The target is the putative mRNA interferase YoeB, from bacteria.

Target sequence: MYEIEFSKEAVKHVLLMRKSSPQLFKKLEKLLDELREHPYTGTGHPEQLRYLEGVWSRQLDKKNRIRYMVNETTVIVFIISAWGHYDDK

Starting minibinder: SKELEFINLTKDLYQAMKERLKDPNITDEEIREIVRKDFLDPSTEKVKEVLKRIKEFNEKYGYTEEDFIDGVIILAKN

Predicted structure:
């Protein structure tokens, strides 16, 4: 079972997420449960980002995603970001 | 995780204080002063209960009152 840690940036994102969208925060909590058990598989279309070595992404919804790293030595999933205007077009 | 507990406590503190933080012209420093005063002498019973949980959290994990004040500023300004 992995421990979940957050960057300071991710903490800010989740603070704002919890304030503005409790339902989205609940989706995040369920996704974090998956990361604790199986960080590379599950909901939200897990994928490794091409330009950021070791960085994974999962969708929370159409507008929001999380990016994270998995440290197998320390058994930690490190959440880099959890909210943003991802107008990725 | 301790960051999730921090997030939950910060939201609870903000909700308990938000009516005093709604001034559209309020500055970050004014928010800091309001929250610091409540840490010393809670303005309501709800604030007192949240601050008790925050103080226990800080003792356990080494977070500071300023960490929570930073979080409250983020919530009040966004």
């Amino acid at each position: 079972m992995y421990e979940i840690e957050f960057s300071k940036e991710a903490v800010k994102h989740v603070l704002l997420m919890r304030k503005s969208s409790p339902q989205l925060f609940k989706k995040l909590e369920k996704l974090l449960d998956e990361l604790r058990e199986h960080p590379y598989t599950g909901t939200g279309h897990p994928e490794q980002l091409r330009y950021l070595e070791g960085v994974w992404s999962r969708q929370l919804d159409k507008k929001n995603r999380i990016r994270y790293m998995v440290n197998e030595t320390t058994v930690i999933v490190f959440i880099i970001s959890a909210w943003g205007h991802y107008d990725d077009k | 995780s301790k960051e999730l507990e921090f997030i939950n406590l910060t939201k609870d503190l903000y909700q308990a204080m938000k009516e005093r933080l709604k001034d559209p012209n309020i500055t970050d420093e004014e928010i800091r002063e309001i929250v610091r005063k409540d840490f010393l002498d809670p303005s309501t019973e709800k604030v007192k209960e949240v601050l008790k949980r925050i103080k226990e959290f800080n003792e356990k994990y080494g977070y500071t009152e300023e960490d929570f004040i930073d979080g409250v500023i983020i919530l009040a300004k966004n």

Every structure and every change in binding described here is computed, and none is measured.

We begin with I7V, which is predicted to bind worse than the starting design. The binder's I7, on its first helix, rests against target V11, V14 and L15. Valine keeps V14 and L15 and touches R18, but lets go of V11. Binder S1 also loses target I4, and binder E3 loses V11. Valine is only one carbon smaller, yet that carbon seems to matter for filling this hydrophobic patch.

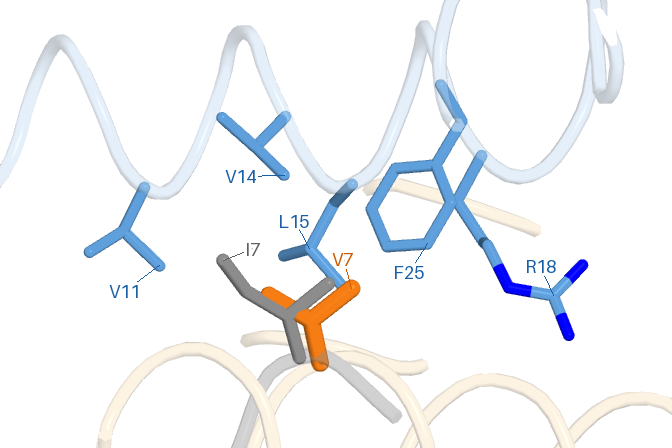
The I7V replacement beside target V11, V14, L15 and R18, with the old side chain in gray, the new one in orange and the target's residues in blue. Here and below, any dashes link polar atoms that lie close in one sampled model; the text counts only contacts that most of the models share.

The E3M mutant is predicted to bind far more weakly. Binder E3, near the start of the first helix, lies against target E5, F6 and V11. Methionine might look well suited to those last two, but the model cannot place the mutant with confidence. We therefore have no trustworthy new contacts, and the old ones don't explain the preference for glutamate.

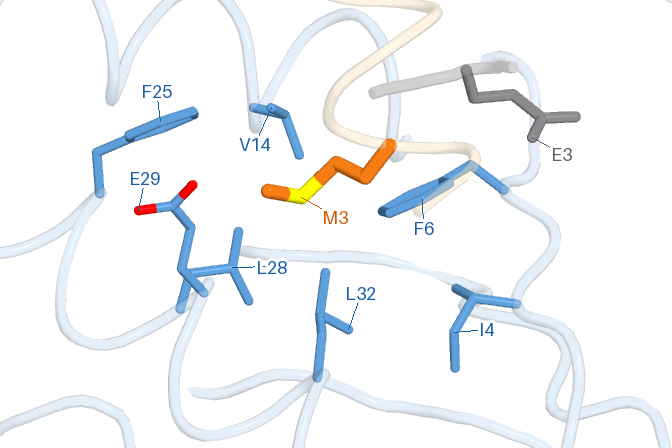
E3M, with target residues including I4, F6, V14 and F25.

With T10W, the binder is predicted to bind much worse. Its T10, also on the first helix, touches target L15, and with tryptophan there the modelled complex becomes unreliable. A plausible reading is that a space suited to threonine cannot hold a double ring.

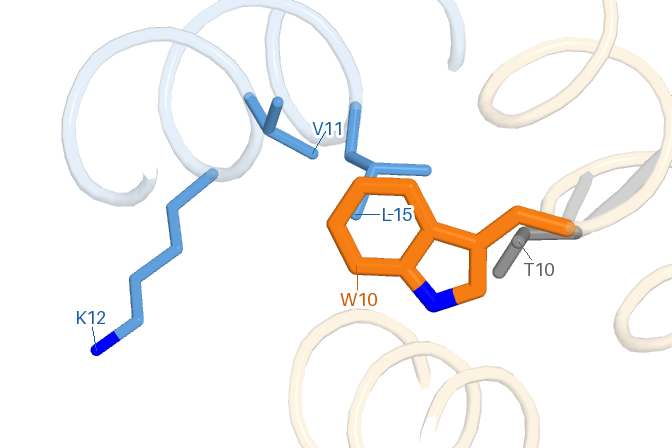
T10W laid onto the earlier design's pose, with target V11, K12 and L15.

Next is N8L, predicted to bind far more weakly. Binder N8 lies against target R18 and forms a hydrogen bond with it. Leucine is similar in size, but its side chain cannot accept a hydrogen bond. No dependable arrangement emerges for this mutant, so we can only infer that the arginine needs its polar partner.

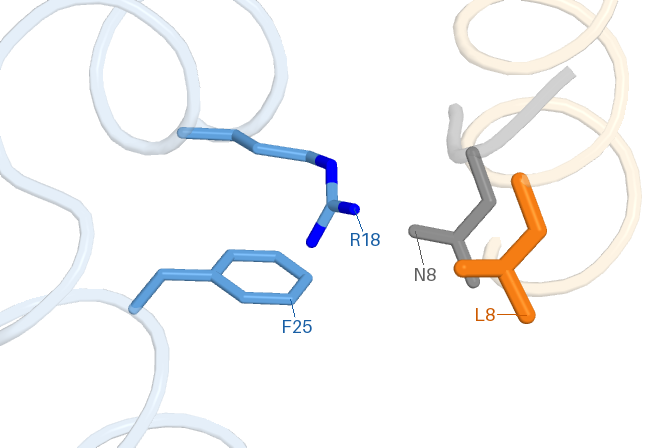
N8L, with target R18 and F25.

G71V takes us to the binder's fourth helix, and is predicted to bind much worse. Binder G71 only grazes target L15, and where the valine mutant sits is uncertain. A faint contact need not mean spare room: glycine may be what lets this helix approach the target, or fit against the rest of the binder.

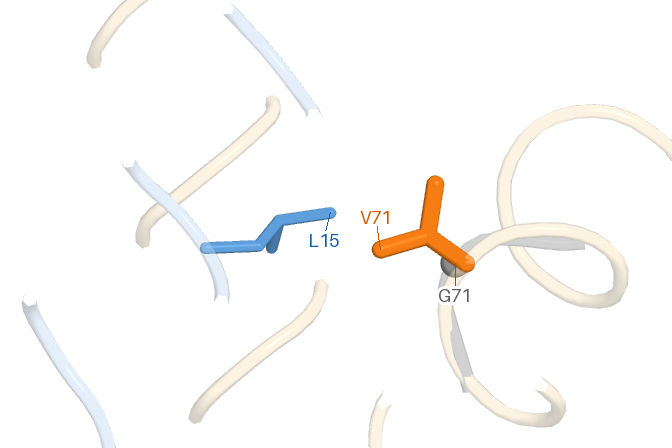
G71V superimposed on the earlier design's pose, with target L15.

One turn along that helix, L75I is predicted to bind far more weakly. Binder L75 nestles against target L15, L16 and K19, and makes a backbone hydrogen bond with K19. Isoleucine keeps all of this except the contact with L16, a modest change for so large an effect. The two side chains are equally large and similarly hydrophobic, which suggests that leucine's particular shape matters.

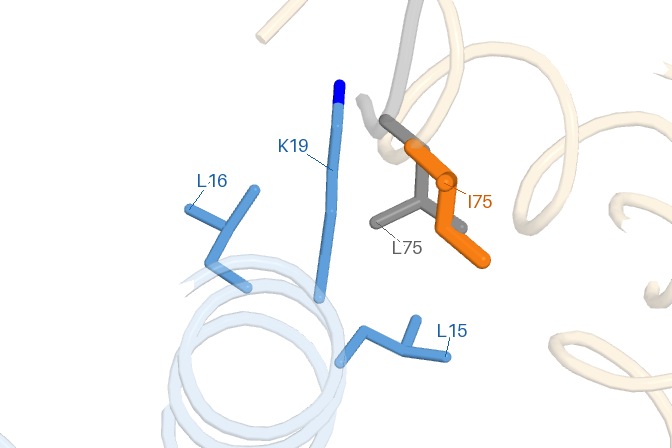
L75I, with target L15, L16 and K19.

At the same position, L75A is also predicted to bind much worse. Here the model gives no reliable placement. Alanine's lone methyl group presumably cannot cover the surface of target L15, L16 and K19 that leucine covers.

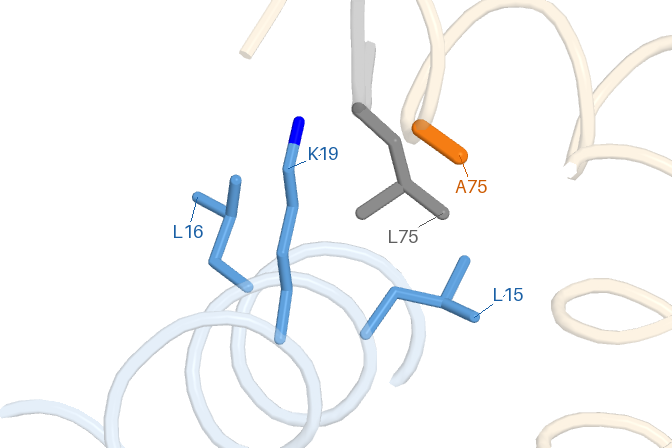
L75A, with target L15, L16 and K19.

Back on the first helix, L4R is predicted to bind far more weakly. Binder L4 sits in a hydrophobic cluster of target F6, F25 and L32. The mutant's position is too uncertain to read contacts from, but a charged arginine would be costly to bury among those side chains.

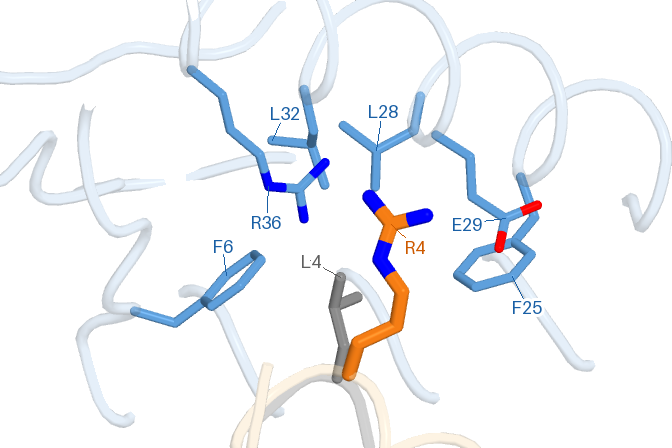
L4R laid onto the earlier design's pose, with target residues including F6, F25, E29 and L32.

The Y14W mutant is predicted to bind better, and becomes the best design so far. Binder Y14, on the first helix, lies against target K19, and tryptophan does the same. Aromatic rings suit lysine, since they can cover its long carbon chain and interact with its charge. Tryptophan may offer a better face for that, though the unchanged partner leaves the reason open. We carry W14 forward.

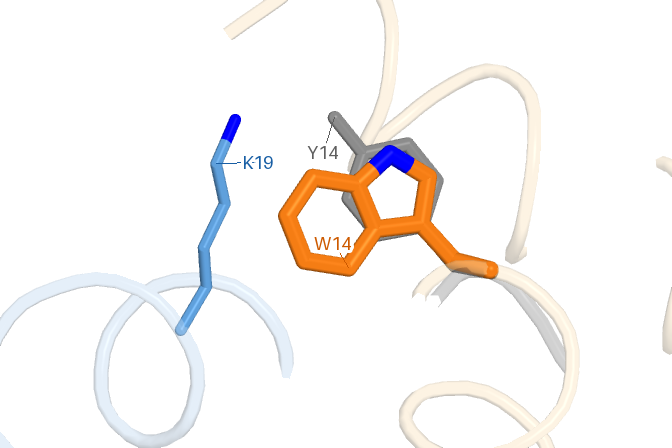
Y14W, with target K19.

On that background, F6L is predicted to bind much worse. The binder's own F6, on its first helix, presses against target V11, whereas leucine hardly reaches it. Being hydrophobic is apparently not enough here, and the contact seems to need the length and flat face of a ring.

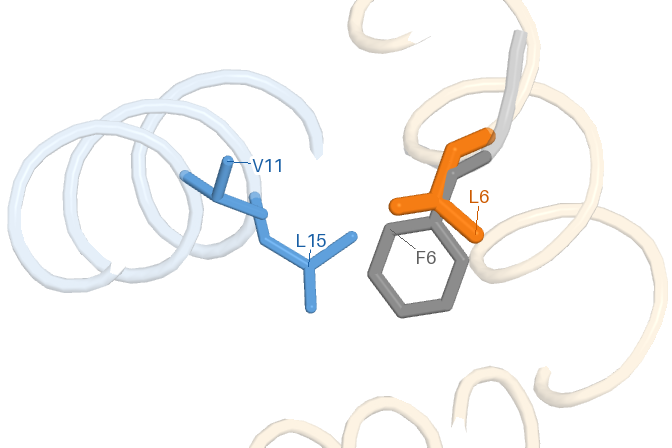
Binder replacement F6L, with target V11 and L15.

S1A is predicted to bind about as well as the best design so far, so serine stays. Binder S1, in the loop at the very start of the chain, touches target I4, and alanine does too. The serine hydroxyl appears to be dispensable.

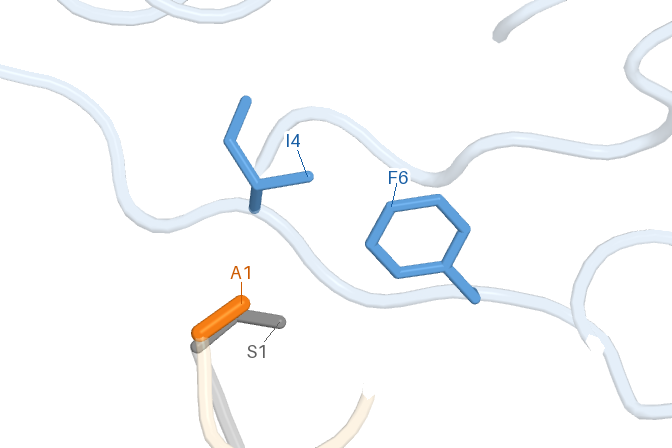
S1A, with target I4 and F6.

At that same end of the chain, S1F is predicted to bind more weakly. Phenylalanine keeps target I4 and reaches out to L32 and R36, and binder I7 picks up target F25. But binder E3 and I7 both lose target V11, and binder L4 loses target F6. The bulky ring seems to win its new contacts by nudging the first helix out of a better seat.

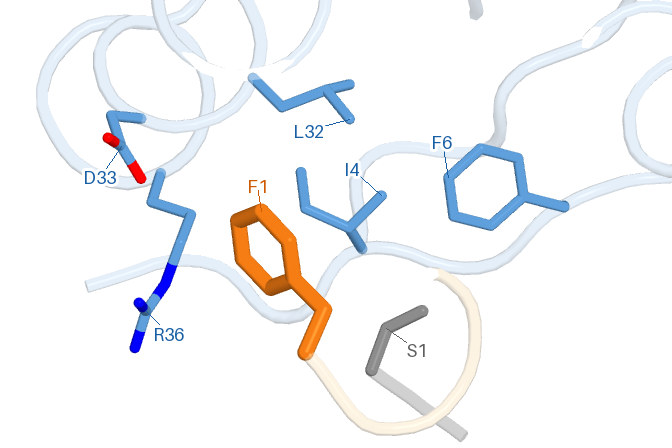
S1F, with target residues including I4, F6, L32 and R36.

Now L75D, which is predicted to bind far worse. In the best design so far, binder L75 touches target L15 and K19 but no longer L16. Aspartate keeps the backbone hydrogen bond with K19 and forms a salt bridge with target R18, while giving up leucine's hydrophobic contacts.

The effects spread. Binder I7 gains a backbone hydrogen bond with R18, binder I74 reaches L15, and binder K11 no longer has its charge near R18. However, binder N8 loses its hydrogen bond with R18, and binder W14 comes away from K19. The salt bridge apparently cannot pay for what is lost.

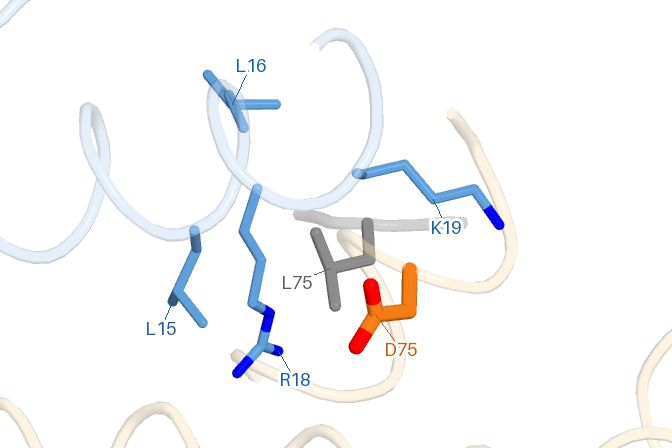
L75D, with target L15, L16, R18 and K19.

K11A is predicted to bind more tightly, and takes over as the best design so far. Binder K11, on the first helix, lies against target R18, bringing two positive charges close together. Alanine still touches the arginine but carries no charge, so relief of repulsion is the likely explanation. From here on, the binder carries both A11 and W14.

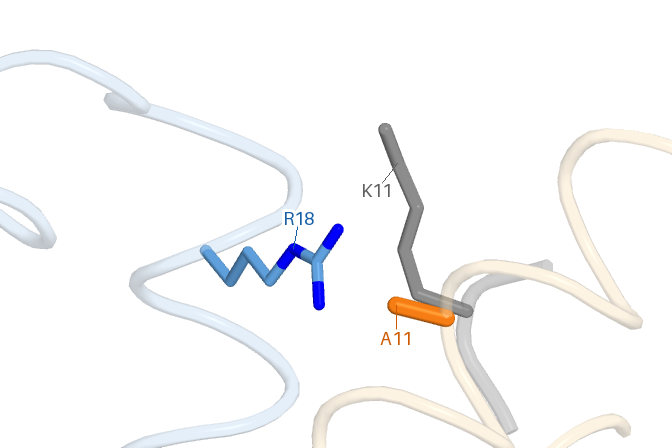
K11A, with target R18.

With F6Y, predicted binding is essentially unchanged, and phenylalanine stays. Tyrosine at binder position 6 rests on target V11 just as phenylalanine does. Taken with the leucine mutant, this suggests that the aromatic ring is what counts, and that an added hydroxyl makes little difference.

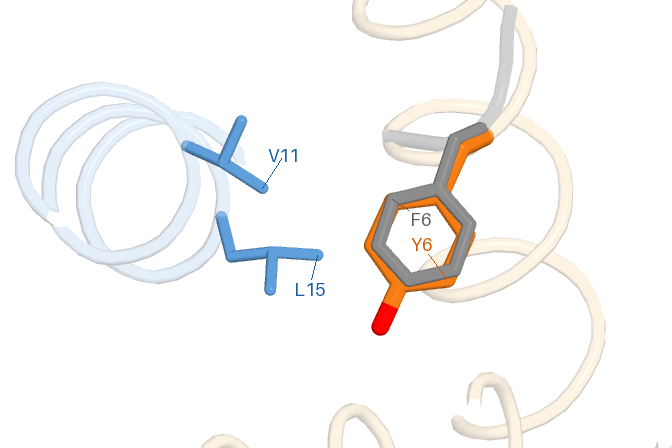
Binder replacement F6Y, with target V11 and L15.

The N78F mutant is predicted to bind much more weakly. Binder N78, in the loop that ends the chain, touches target L16. Phenylalanine touches it too, and would seem a natural partner for leucine. The contacts offer no explanation for the drop.

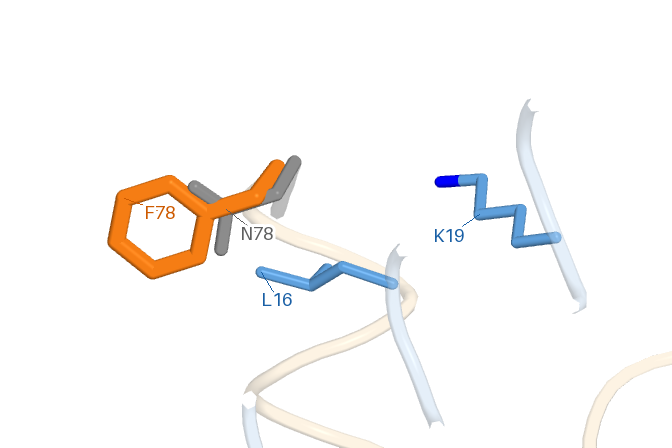
N78F, with target L16 and K19.

Returning to the fourth helix, L75T is predicted to bind worse. Threonine at binder position 75 holds on to target K19, including the backbone hydrogen bond, but loses L15. It is probably too short and polar to stand in for leucine. The penalty is milder than for isoleucine, alanine or aspartate, though those were made in earlier designs, and the contacts don't explain the difference.

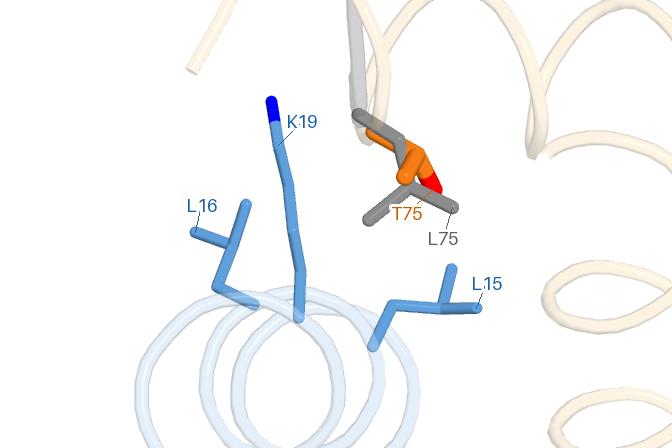
L75T, with target L15, L16 and K19.

L4R, now made alongside A11 and W14, is again predicted to bind far worse. This time we can see where it goes. Binder L4 rests on target F6 and F25, whereas arginine leaves both and forms a salt bridge with target E29.

Around it, binder S1 trades target I4 for a hydrogen bond with R36, binder E3 trades V11 for I4, and binder I7 gains F25. As with aspartate at position 75, a new charge pair seems a poor exchange for a well-seated leucine.

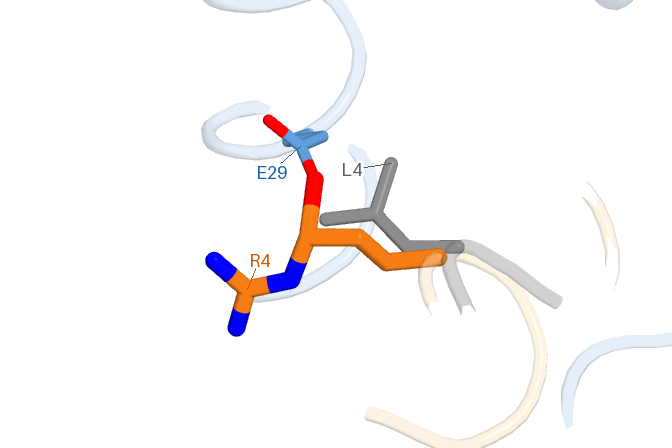
L4R, with the old binder laid onto the new pose and target E29 shown.

W14F is predicted to bind about as tightly as the best design so far, so tryptophan stays. At binder position 14, phenylalanine lies against target K19 as tryptophan does. The second ring is therefore unlikely to be the whole reason for the earlier gain over tyrosine. Perhaps this spot prefers an aromatic side chain without a hydroxyl.

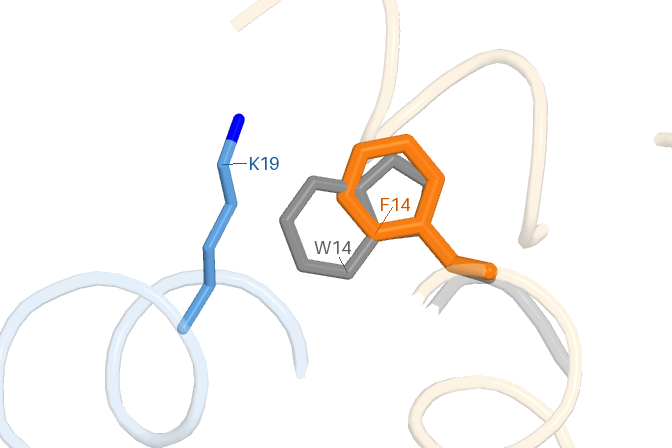
W14F, with target K19.

The best design overall is K11A+Y14W. It is predicted to bind far better than the starting design, and its interface is modelled with confidence. In it, binder D12 also forms a salt bridge with target R18, a contact absent at the start.

Final sequence: SKELEFINLTADLWQAMKERLKDPNITDEEIREIVRKDFLDPSTEKVKEVLKRIKEFNEKYGYTEEDFIDGVIILAKN

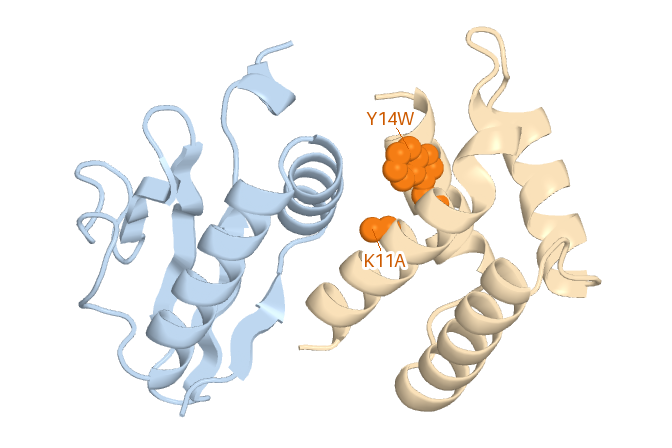
The final complex, with the target in pale blue, the binder in pale orange and the side chains that differ from the start as orange spheres.

So what does this target want from a binder? The predictions favor a closely fitted hydrophobic core, supplied by the binder's first and fourth helices. That means leucine at position 4 against target F6 and F25, an aromatic ring at 6 against target V11, and isoleucine at 7 across target V11, V14 and L15. It also means leucine at 75 against target L15 and K19, where no replacement tried does as well. Beside it, binder I74 covers target K12 and L16, though that position was never varied.

Around the target's positive residues, the predictions favor complementary chemistry. Target R18 is best served by a hydrogen-bonding asparagine at binder position 8 and a small, uncharged residue at 11, with the aspartate at 12 close by. Target K19 is best served by tryptophan or phenylalanine at binder position 14.

The predictions also favor keeping binder positions 1, 10, 71 and 78 small, and keeping glutamate at 3, although each of these rests on only a replacement or two. What they argue against is a positive charge beside target R18, extra bulk at the edges, trimmed hydrophobic side chains in the core, and giving up a well-fitted leucine for a salt bridge.